The target is a universal stress protein from Mycobacterium.

Target sequence: MSAYQTLVVGTDGSPTSLRAVQRAAEIAAESNARLIIATGHSSSSSAEHKSSAILREASDRARAAGAKNVEQQSIRGSPAHALVDLAHQVKADLLVVGRVGLDPIIGRLASVPGNVSRRAQTDVLIVNTTASTS

Starting minibinder: MLYRFHLVANNGDELPLKPDLSDKQIKRTARRVAKNLGYSRVDVKQDGDRVYVYYYDKNGRLVARATLEALQ

Modelled complex:
């Protein structure tokens, strides 16, 4: 049984990033942990609708994987900093990020998991999102 | 002596831990990770300046490995 109580996972809604959501949800299900799903958005109204759609699909995926305590959060600014700040604010004990697909705006995908791992004070799980599972 | 803990699961997931570990913390940390991630058994093997950790599920299948390299 997992010992984690509060997890934060980031997603951009891509199929690859949703693999990170599913993995986080599986872990949360083992311990009935609180799972907070976070996505970034710009401040436009169309971005708000897109963020809501992303969070809805990710939550459905998480509940299908067995997570019962699912929360949603929109974040702004740099994805690595914003995720770490959120994890601190909610006292998360596990931060889950995908290796690819977490930062589509910047295009430096190899550095985002490293930036999160370096800044976070929690355990950081980097989910392999680079290949289709079969 | 300090060791950098980095777990890689068979599916490619990674868990790089901080802070670095003393000799005395290695087995305790390896067991904490197994408990936290739901692994059923852990074997720790030292080979010179490196420590290898093997994680198994409840069916006895190897599911993750960690390497710990001595830092100077």
């Amino acid at each position: 049984m997992s010992a984690y109580q509060t997890l934060v996972v980031g997603t951009d809604g891509s199929p690859t990033s949703l693999r990170a959501v599913q993995r986080a949800a599986e872990i949360a299900a083992e311990s009935n942990a609180r799972l907070i799903i976070a996505t970034g958005h710009s401040s436009s109204s169309s971005a708000e609708h897109k963020s809501s759609a992303i969070l809805r699909e990710a939550s459905d995926r998480a509940r299908a994987a067995g997570a019962k305590n699912v929360e949603q959060q929109s974040i702004r600014g740099s994805p690595a900093h914003a995720l770490v700040d959120l994890a601190h604010q909610v006292k998360a004990d596990l931060l889950v990020v995908g290796r690819v697909g977490l930062d589509p705006i910047i295009g430096r995908l190899a550095s985002v998991p490293g930036n999160v791992s370096r800044r976070a004070q929690t355990d950081v799980l980097i989910v392999n999102t680079t290949a289709s599972t079969s | 002596m300090l060791y950098r803990f980095h777990l890689v699961a068979n599916n490619g997931d990674e868990l790089p831990l901080k802070p670095d570990l003393s000799d005395k913390q290695i087995k305790r940390t390896a067991r904490r990770v197994a408990k936290n991630l739901g692994y059923s058994r852990v074997d720790v093997k030292q080979d010179g300046d490196r420590v290898y950790v093997y994680y198994y599920d409840k069916n006895g299948r190897l599911v993750a490995r960690a390497t710990l390299e001595a830092l100077q």

All structures and binding outcomes here were computed, and none was measured experimentally.

Changing binder Arg32 to Val and Asn36 to Leu, both in the first helix, was a predicted loss for binding. Arg32 had formed a salt bridge with target Asp123, whereas valine lay against target Met1. Leucine kept contact with target Tyr4 but gave up a backbone hydrogen bond to Ser2. The pose shifted, and binder Asp13 lost its salt bridge to target Arg23. These polar losses may have outweighed the new packing.

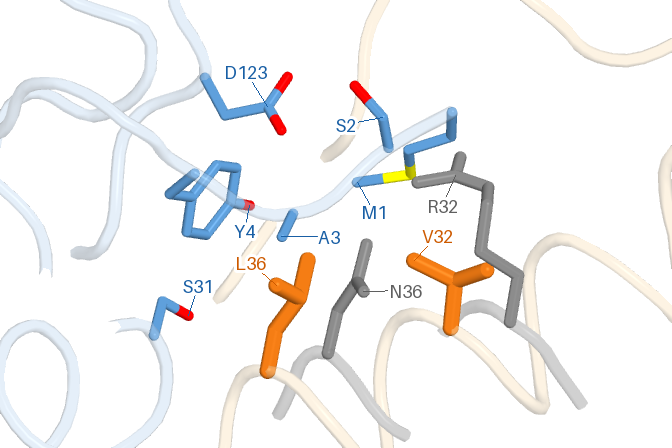
Arg32 to Val and Asn36 to Leu near target Met1, Tyr4 and Asp123, with old side chains gray, new ones orange and target residues blue. Only one of the repeated predictions is pictured each time, with dashes for its possible hydrogen bonds; some don't hold up in repeat predictions, and the text doesn't count them.

With Asp13 to Asn and Pro16 to Tyr introduced in the binder's second strand, predicted affinity rose. Asn13 gave up the salt bridge to target Arg23 but still touched Val127 and hydrogen-bonded to the Asn128 backbone. Tyr16 kept proline's contact with target Ile126, reached Pro113 and paired with the Val124 backbone. Proline lacks an amide hydrogen, so replacing it plausibly extended the strand pairing, though neither change was tested alone. This variant, its pose shifted, became the running best.

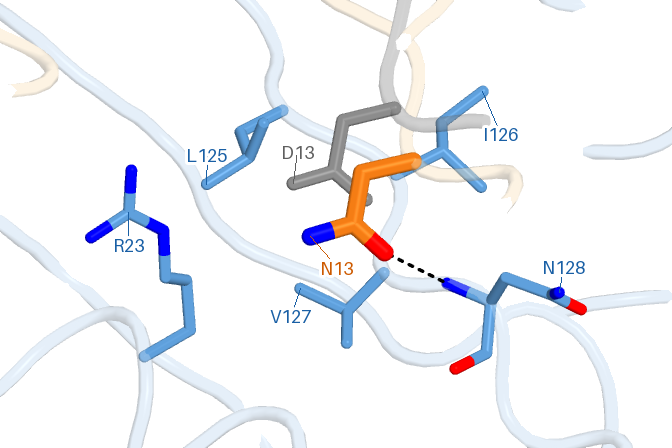
Asp13 to Asn beside target Arg23, Val127 and Asn128.

Per the model, binder Arg32 to Thr probably did not alter affinity. In the new pose, arginine rested against target Ser2 instead of bridging to Asp123. Threonine kept that contact and added Met1, to no evident benefit.

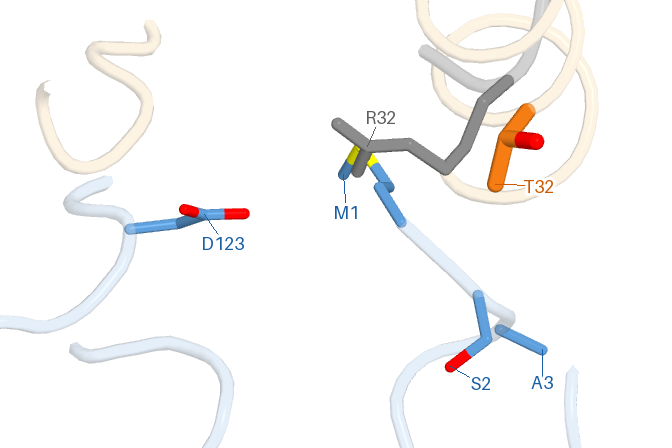
Arg32 to Thr near target Met1 and Ser2.

Put simply, Arg32 to Leu left the binder predicted to stick just as before. Leucine traded target Ser2 for Met1, suggesting that the position was tolerant in this pose. Arginine stayed.

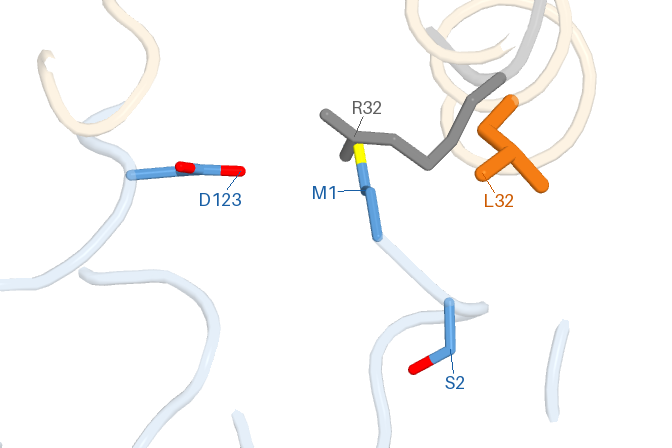
Arg32 to Leu near target Met1 and Ser2.

Modelled binding under Gln25 to Glu, in the binder's first helix, was improved. Neither side chain touched the target consistently, so the contacts did not explain the gain. Glu25 was carried forward.

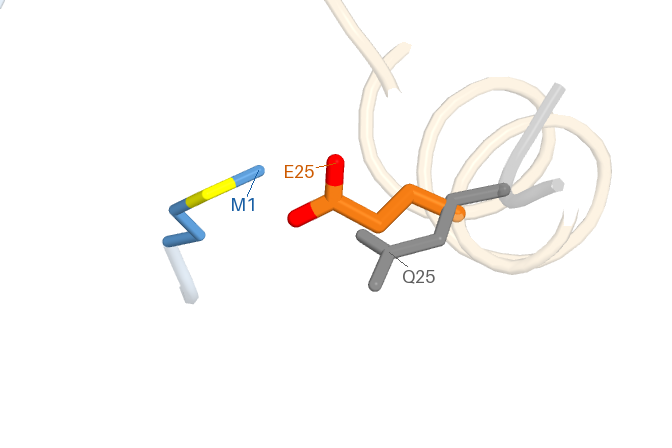
Gln25 to Glu, with target Met1.

The binder carrying Asn11 to Glu was predicted to underperform the running best. This loop position kept its backbone hydrogen bond to target Asn128, but binder Lys18 lost its bond to the backbone of target Ala120. Any cost of the added charge therefore seemed indirect.

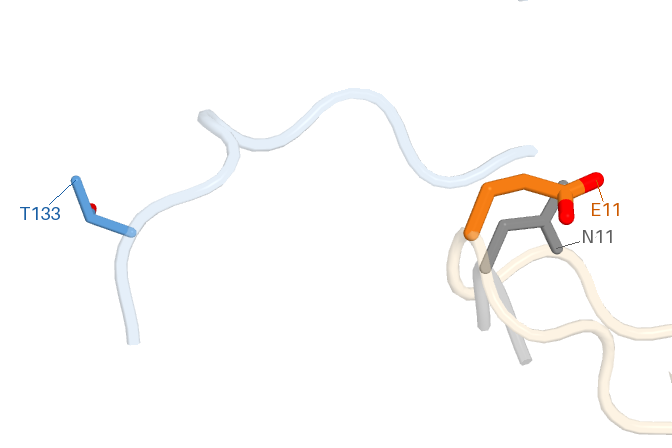
Asn11 to Glu, with target Thr133.

Binder Asn13 to Gln was a computed loss for binding. The longer amide reached target Arg23 and Leu125 but abandoned Val127 and the Asn128 backbone, and binder Lys18 again let go of target Ala120. The shorter side chain apparently fitted the end of the target strand better.

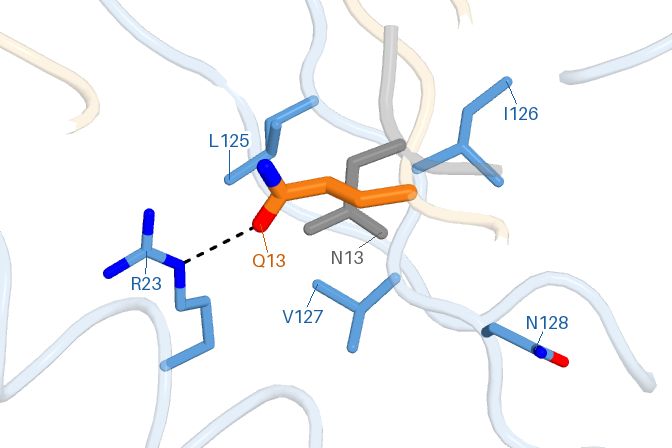
Asn13 to Gln among target Arg23, Leu125, Val127 and Asn128.

With Lys18 to Pro and Leu37 to Phe in the binder, predicted affinity rose. Proline, in the loop after the second strand, stayed against target Gln121 and Thr122 but dropped lysine's hydrogen bonds to Ala120 and Asp123. Leu37 had made a backbone hydrogen bond to target Arg23, whereas Phe37 settled against Tyr4 and Leu125, a natural setting for an aromatic ring. Binder Lys35 and Asn36 also gained bonds to the backbone of target Met1 and Ala3. Better helix packing or a stiffer loop could have been responsible, and both substitutions entered the running best.

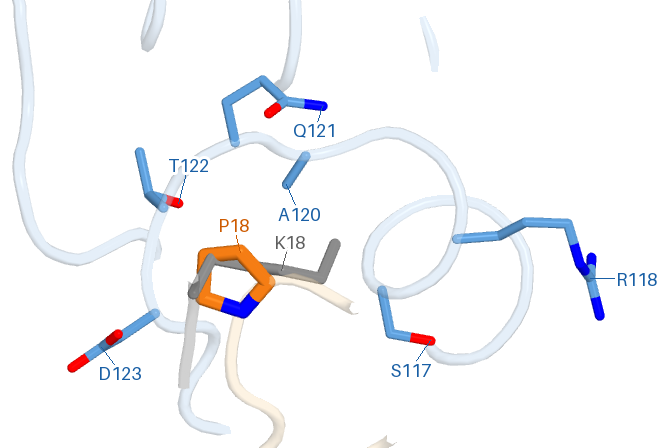
Lys18 to Pro beside target Ala120, Gln121, Thr122 and Asp123.

According to the model, binder Lys35 to Pro with Asn36 to Arg probably lowered affinity sharply. Proline lost the backbone pairing with target Met1 and only grazed Ser2. Arg36 exchanged the hydrogen bond to target Ala3 for one to Ser2 and gained a salt bridge with Asp123. That evidently could not compensate, perhaps because proline distorted the helix.

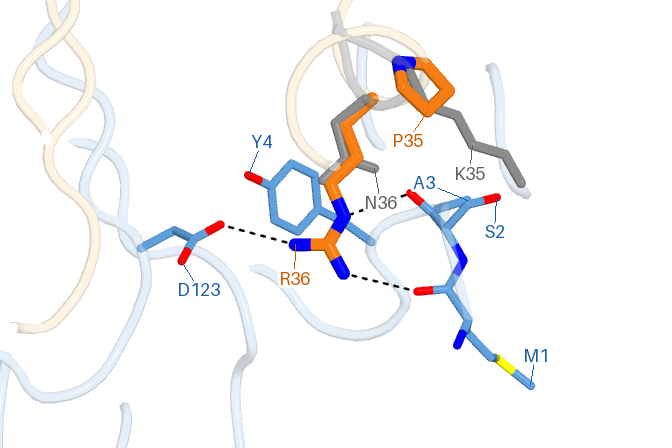
Lys35 to Pro and Asn36 to Arg near target Met1, Ser2, Tyr4 and Asp123.

Glu14 to Gln together with Asn36 to Thr was predicted to make the binder stick far less tightly. Gln14 remained paired with target Ile126 but, being neutral, lost the salt bridge to Arg99. Thr36 still touched target Tyr4 but no longer bonded to Ala3, while binder Lys35 and Phe37 released target Met1 and Tyr4, respectively. Both the strand and the helix lost contacts, and either could have mattered more.

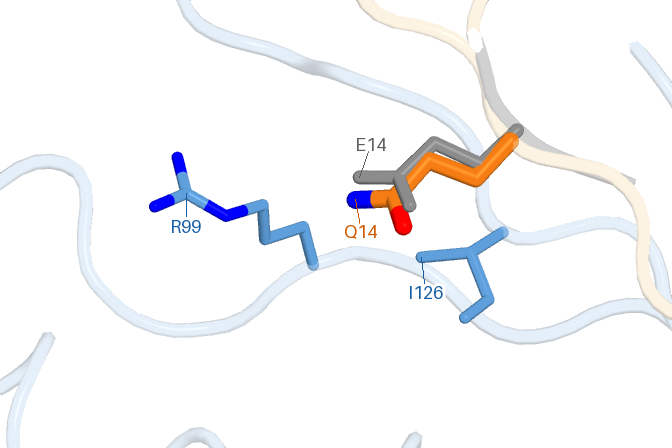
Glu14 to Gln beside target Arg99 and Ile126.

Computed binding under binder Lys35 to Arg and Val42 to Ala was preserved. Arginine kept the backbone bond to target Met1, and position 42, in the third strand, had no lasting target contact with either residue. Neither change was kept.

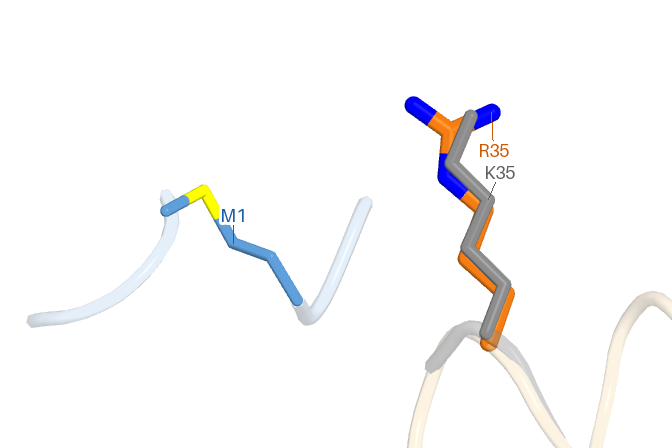
Lys35 to Arg beside target Met1.

The binder carrying Leu15 to Tyr and Pro18 to Val fell far short of the running best in predicted binding. Leu15 had lain against target Leu125, and Pro18 against Gln121 and Thr122. The variant could not be placed reliably on the target, so crowding by tyrosine or a looser loop remained only guesses.

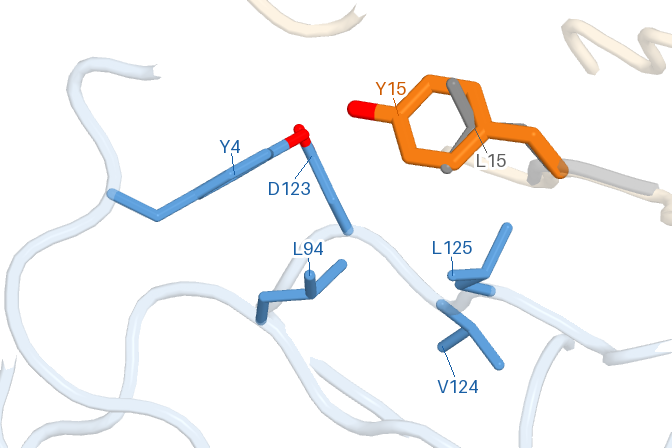
Leu15 to Tyr, laid onto the earlier pose, near target Tyr4, Leu94 and Leu125.

Binder Tyr16 to Gln with Pro19 to Met was a large predicted loss for binding. In the running best, Tyr16 covered target Ser117 and Ile126, while Pro19 made no persistent contact. No trustworthy complex emerged. Removing the ring may have cost packing, although the loop proline could also have supported the binder's shape.

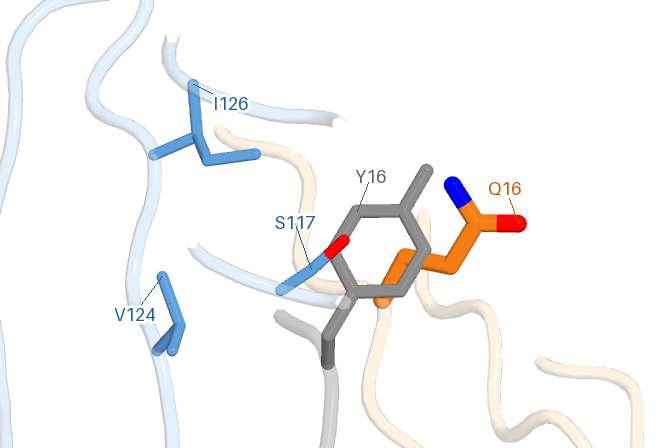
Tyr16 to Gln, laid onto the earlier pose, near target Ser117, Val124 and Ile126.

With binder Gly12 to Ala and Arg32 to His introduced, predicted affinity fell steeply, and the binding mode became uncertain. Gly12 had only brushed target Asn128, but Arg32 had by now regained its salt bridge to Asp123. The shorter, mostly neutral histidine would replace it poorly, and alanine might have strained the start of the strand.

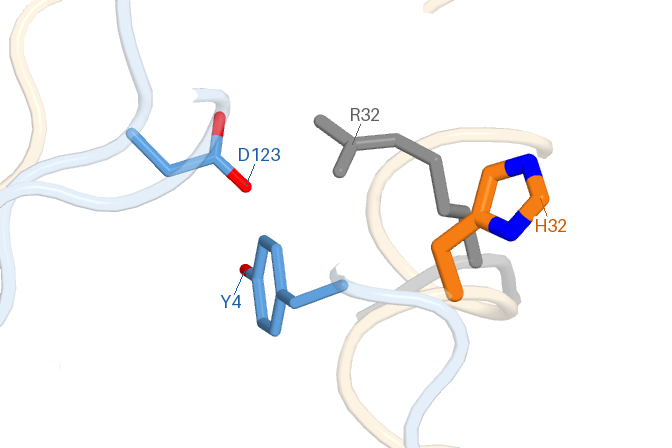
Arg32 to His, laid onto the earlier pose, near target Tyr4 and Asp123.

Per the model, binder Lys35 to Arg alone probably left affinity unchanged. The bond to target Met1 ran through the backbone, which would explain why either long, basic side chain served. Lysine was retained.

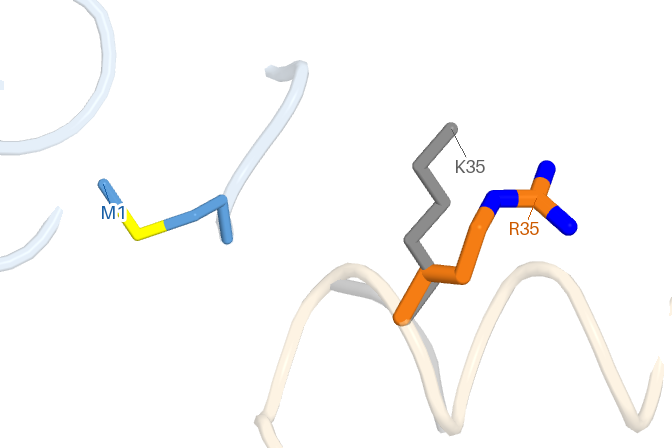
Lys35 to Arg on its own, beside target Met1.

Leu15 to Phe with Lys35 to Phe made the modelled binder stick less tightly. Phe15 spread from target Leu125 onto Asp123 and Val124, while Phe35 touched target Met1 without the backbone bond. Binder Leu17 lost contact with target Asp123, and binder Phe37 with target Tyr4, suggesting that the added bulk displaced useful neighbours.

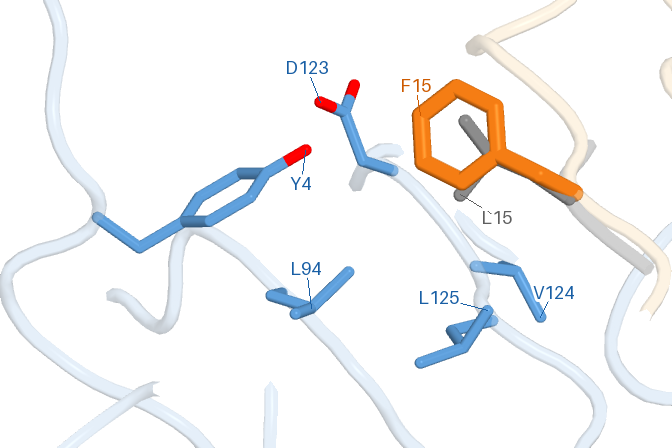
Leu15 to Phe near target Asp123, Val124 and Leu125.

Predicted binding under binder Asn13 to Gln and Arg32 to Met was severely impaired, with no dependable placement on the target. Gln13 had already been unfavorable alone, and uncharged methionine could not reproduce the salt bridge to target Asp123, so the costs may have compounded.

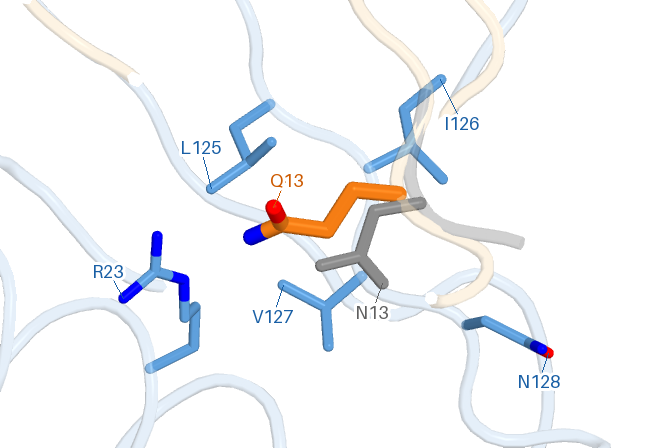
Asn13 to Gln, laid onto the earlier pose, near target Arg23, Val127 and Asn128.

The binder carrying Glu14 to Asp and Phe37 to Tyr underperformed the running best in the prediction. Asp14 kept the contacts with target Arg99 and Ile126, and Tyr37 kept those with target Tyr4 and Leu125 while adding a hydrogen bond to Tyr4. The contacts did not account for the decline, though a shorter acid or a partly buried hydroxyl might have carried a cost.

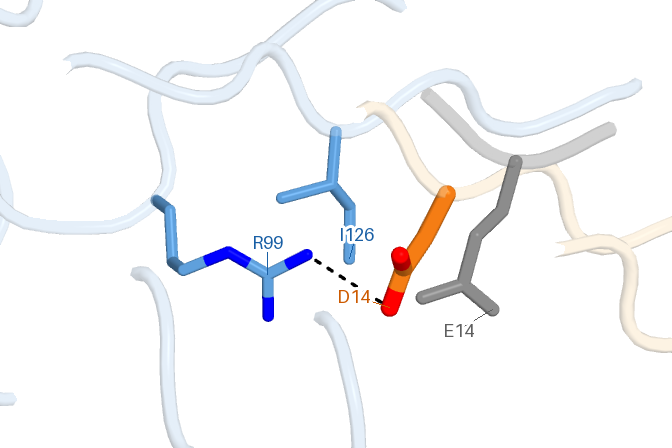
Glu14 to Asp beside target Arg99 and Ile126.

The best design overall combined Asp13 to Asn, Pro16 to Tyr, Lys18 to Pro, Gln25 to Glu and Leu37 to Phe. Its predicted binding was far better than that of the start, and its interface was modelled with confidence.

Final sequence: MLYRFHLVANNGNELYLPPDLSDKEIKRTARRVAKNFGYSRVDVKQDGDRVYVYYYDKNGRLVARATLEALQ

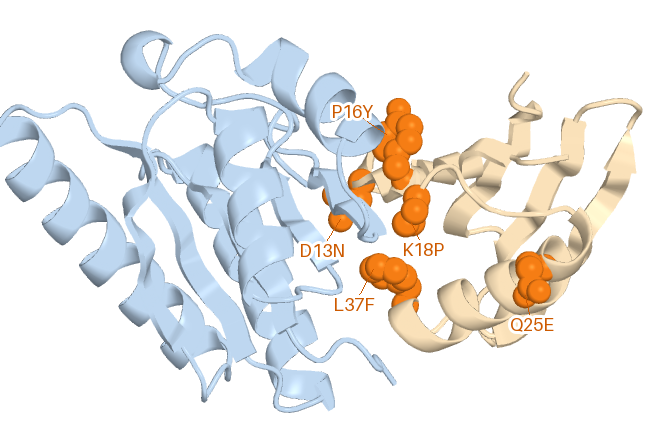
The final complex, with the target pale blue, the binder pale orange and side chains that differ from the start as orange spheres.

The predictions favored a binder strand paired with target Val124 and Ile126. Along it, the preferred binder residues were a short amide at 13 for target Val127 and Asn128, glutamate at 14 for Arg99, leucine at 15 against Leu125, and tyrosine at 16 over Ser117 and Ile126, followed by proline at 18 against Gln121 and Thr122. On the binder's helix, they favored arginine at 32 facing target Asp123, lysine or arginine at 35 with its backbone bonded to Met1, asparagine at 36 for Ala3 and Tyr4, and phenylalanine at 37 on Tyr4 and Leu125. Glutamate at 25 was preferred without making direct contact.

The predictions argued against glutamate at binder position 11 and glutamine at 13. They also disfavored aromatic bulk at 15, proline at 35 and loss of the charge at 14 or, in the final pose, at 32, although that evidence came only from paired substitutions.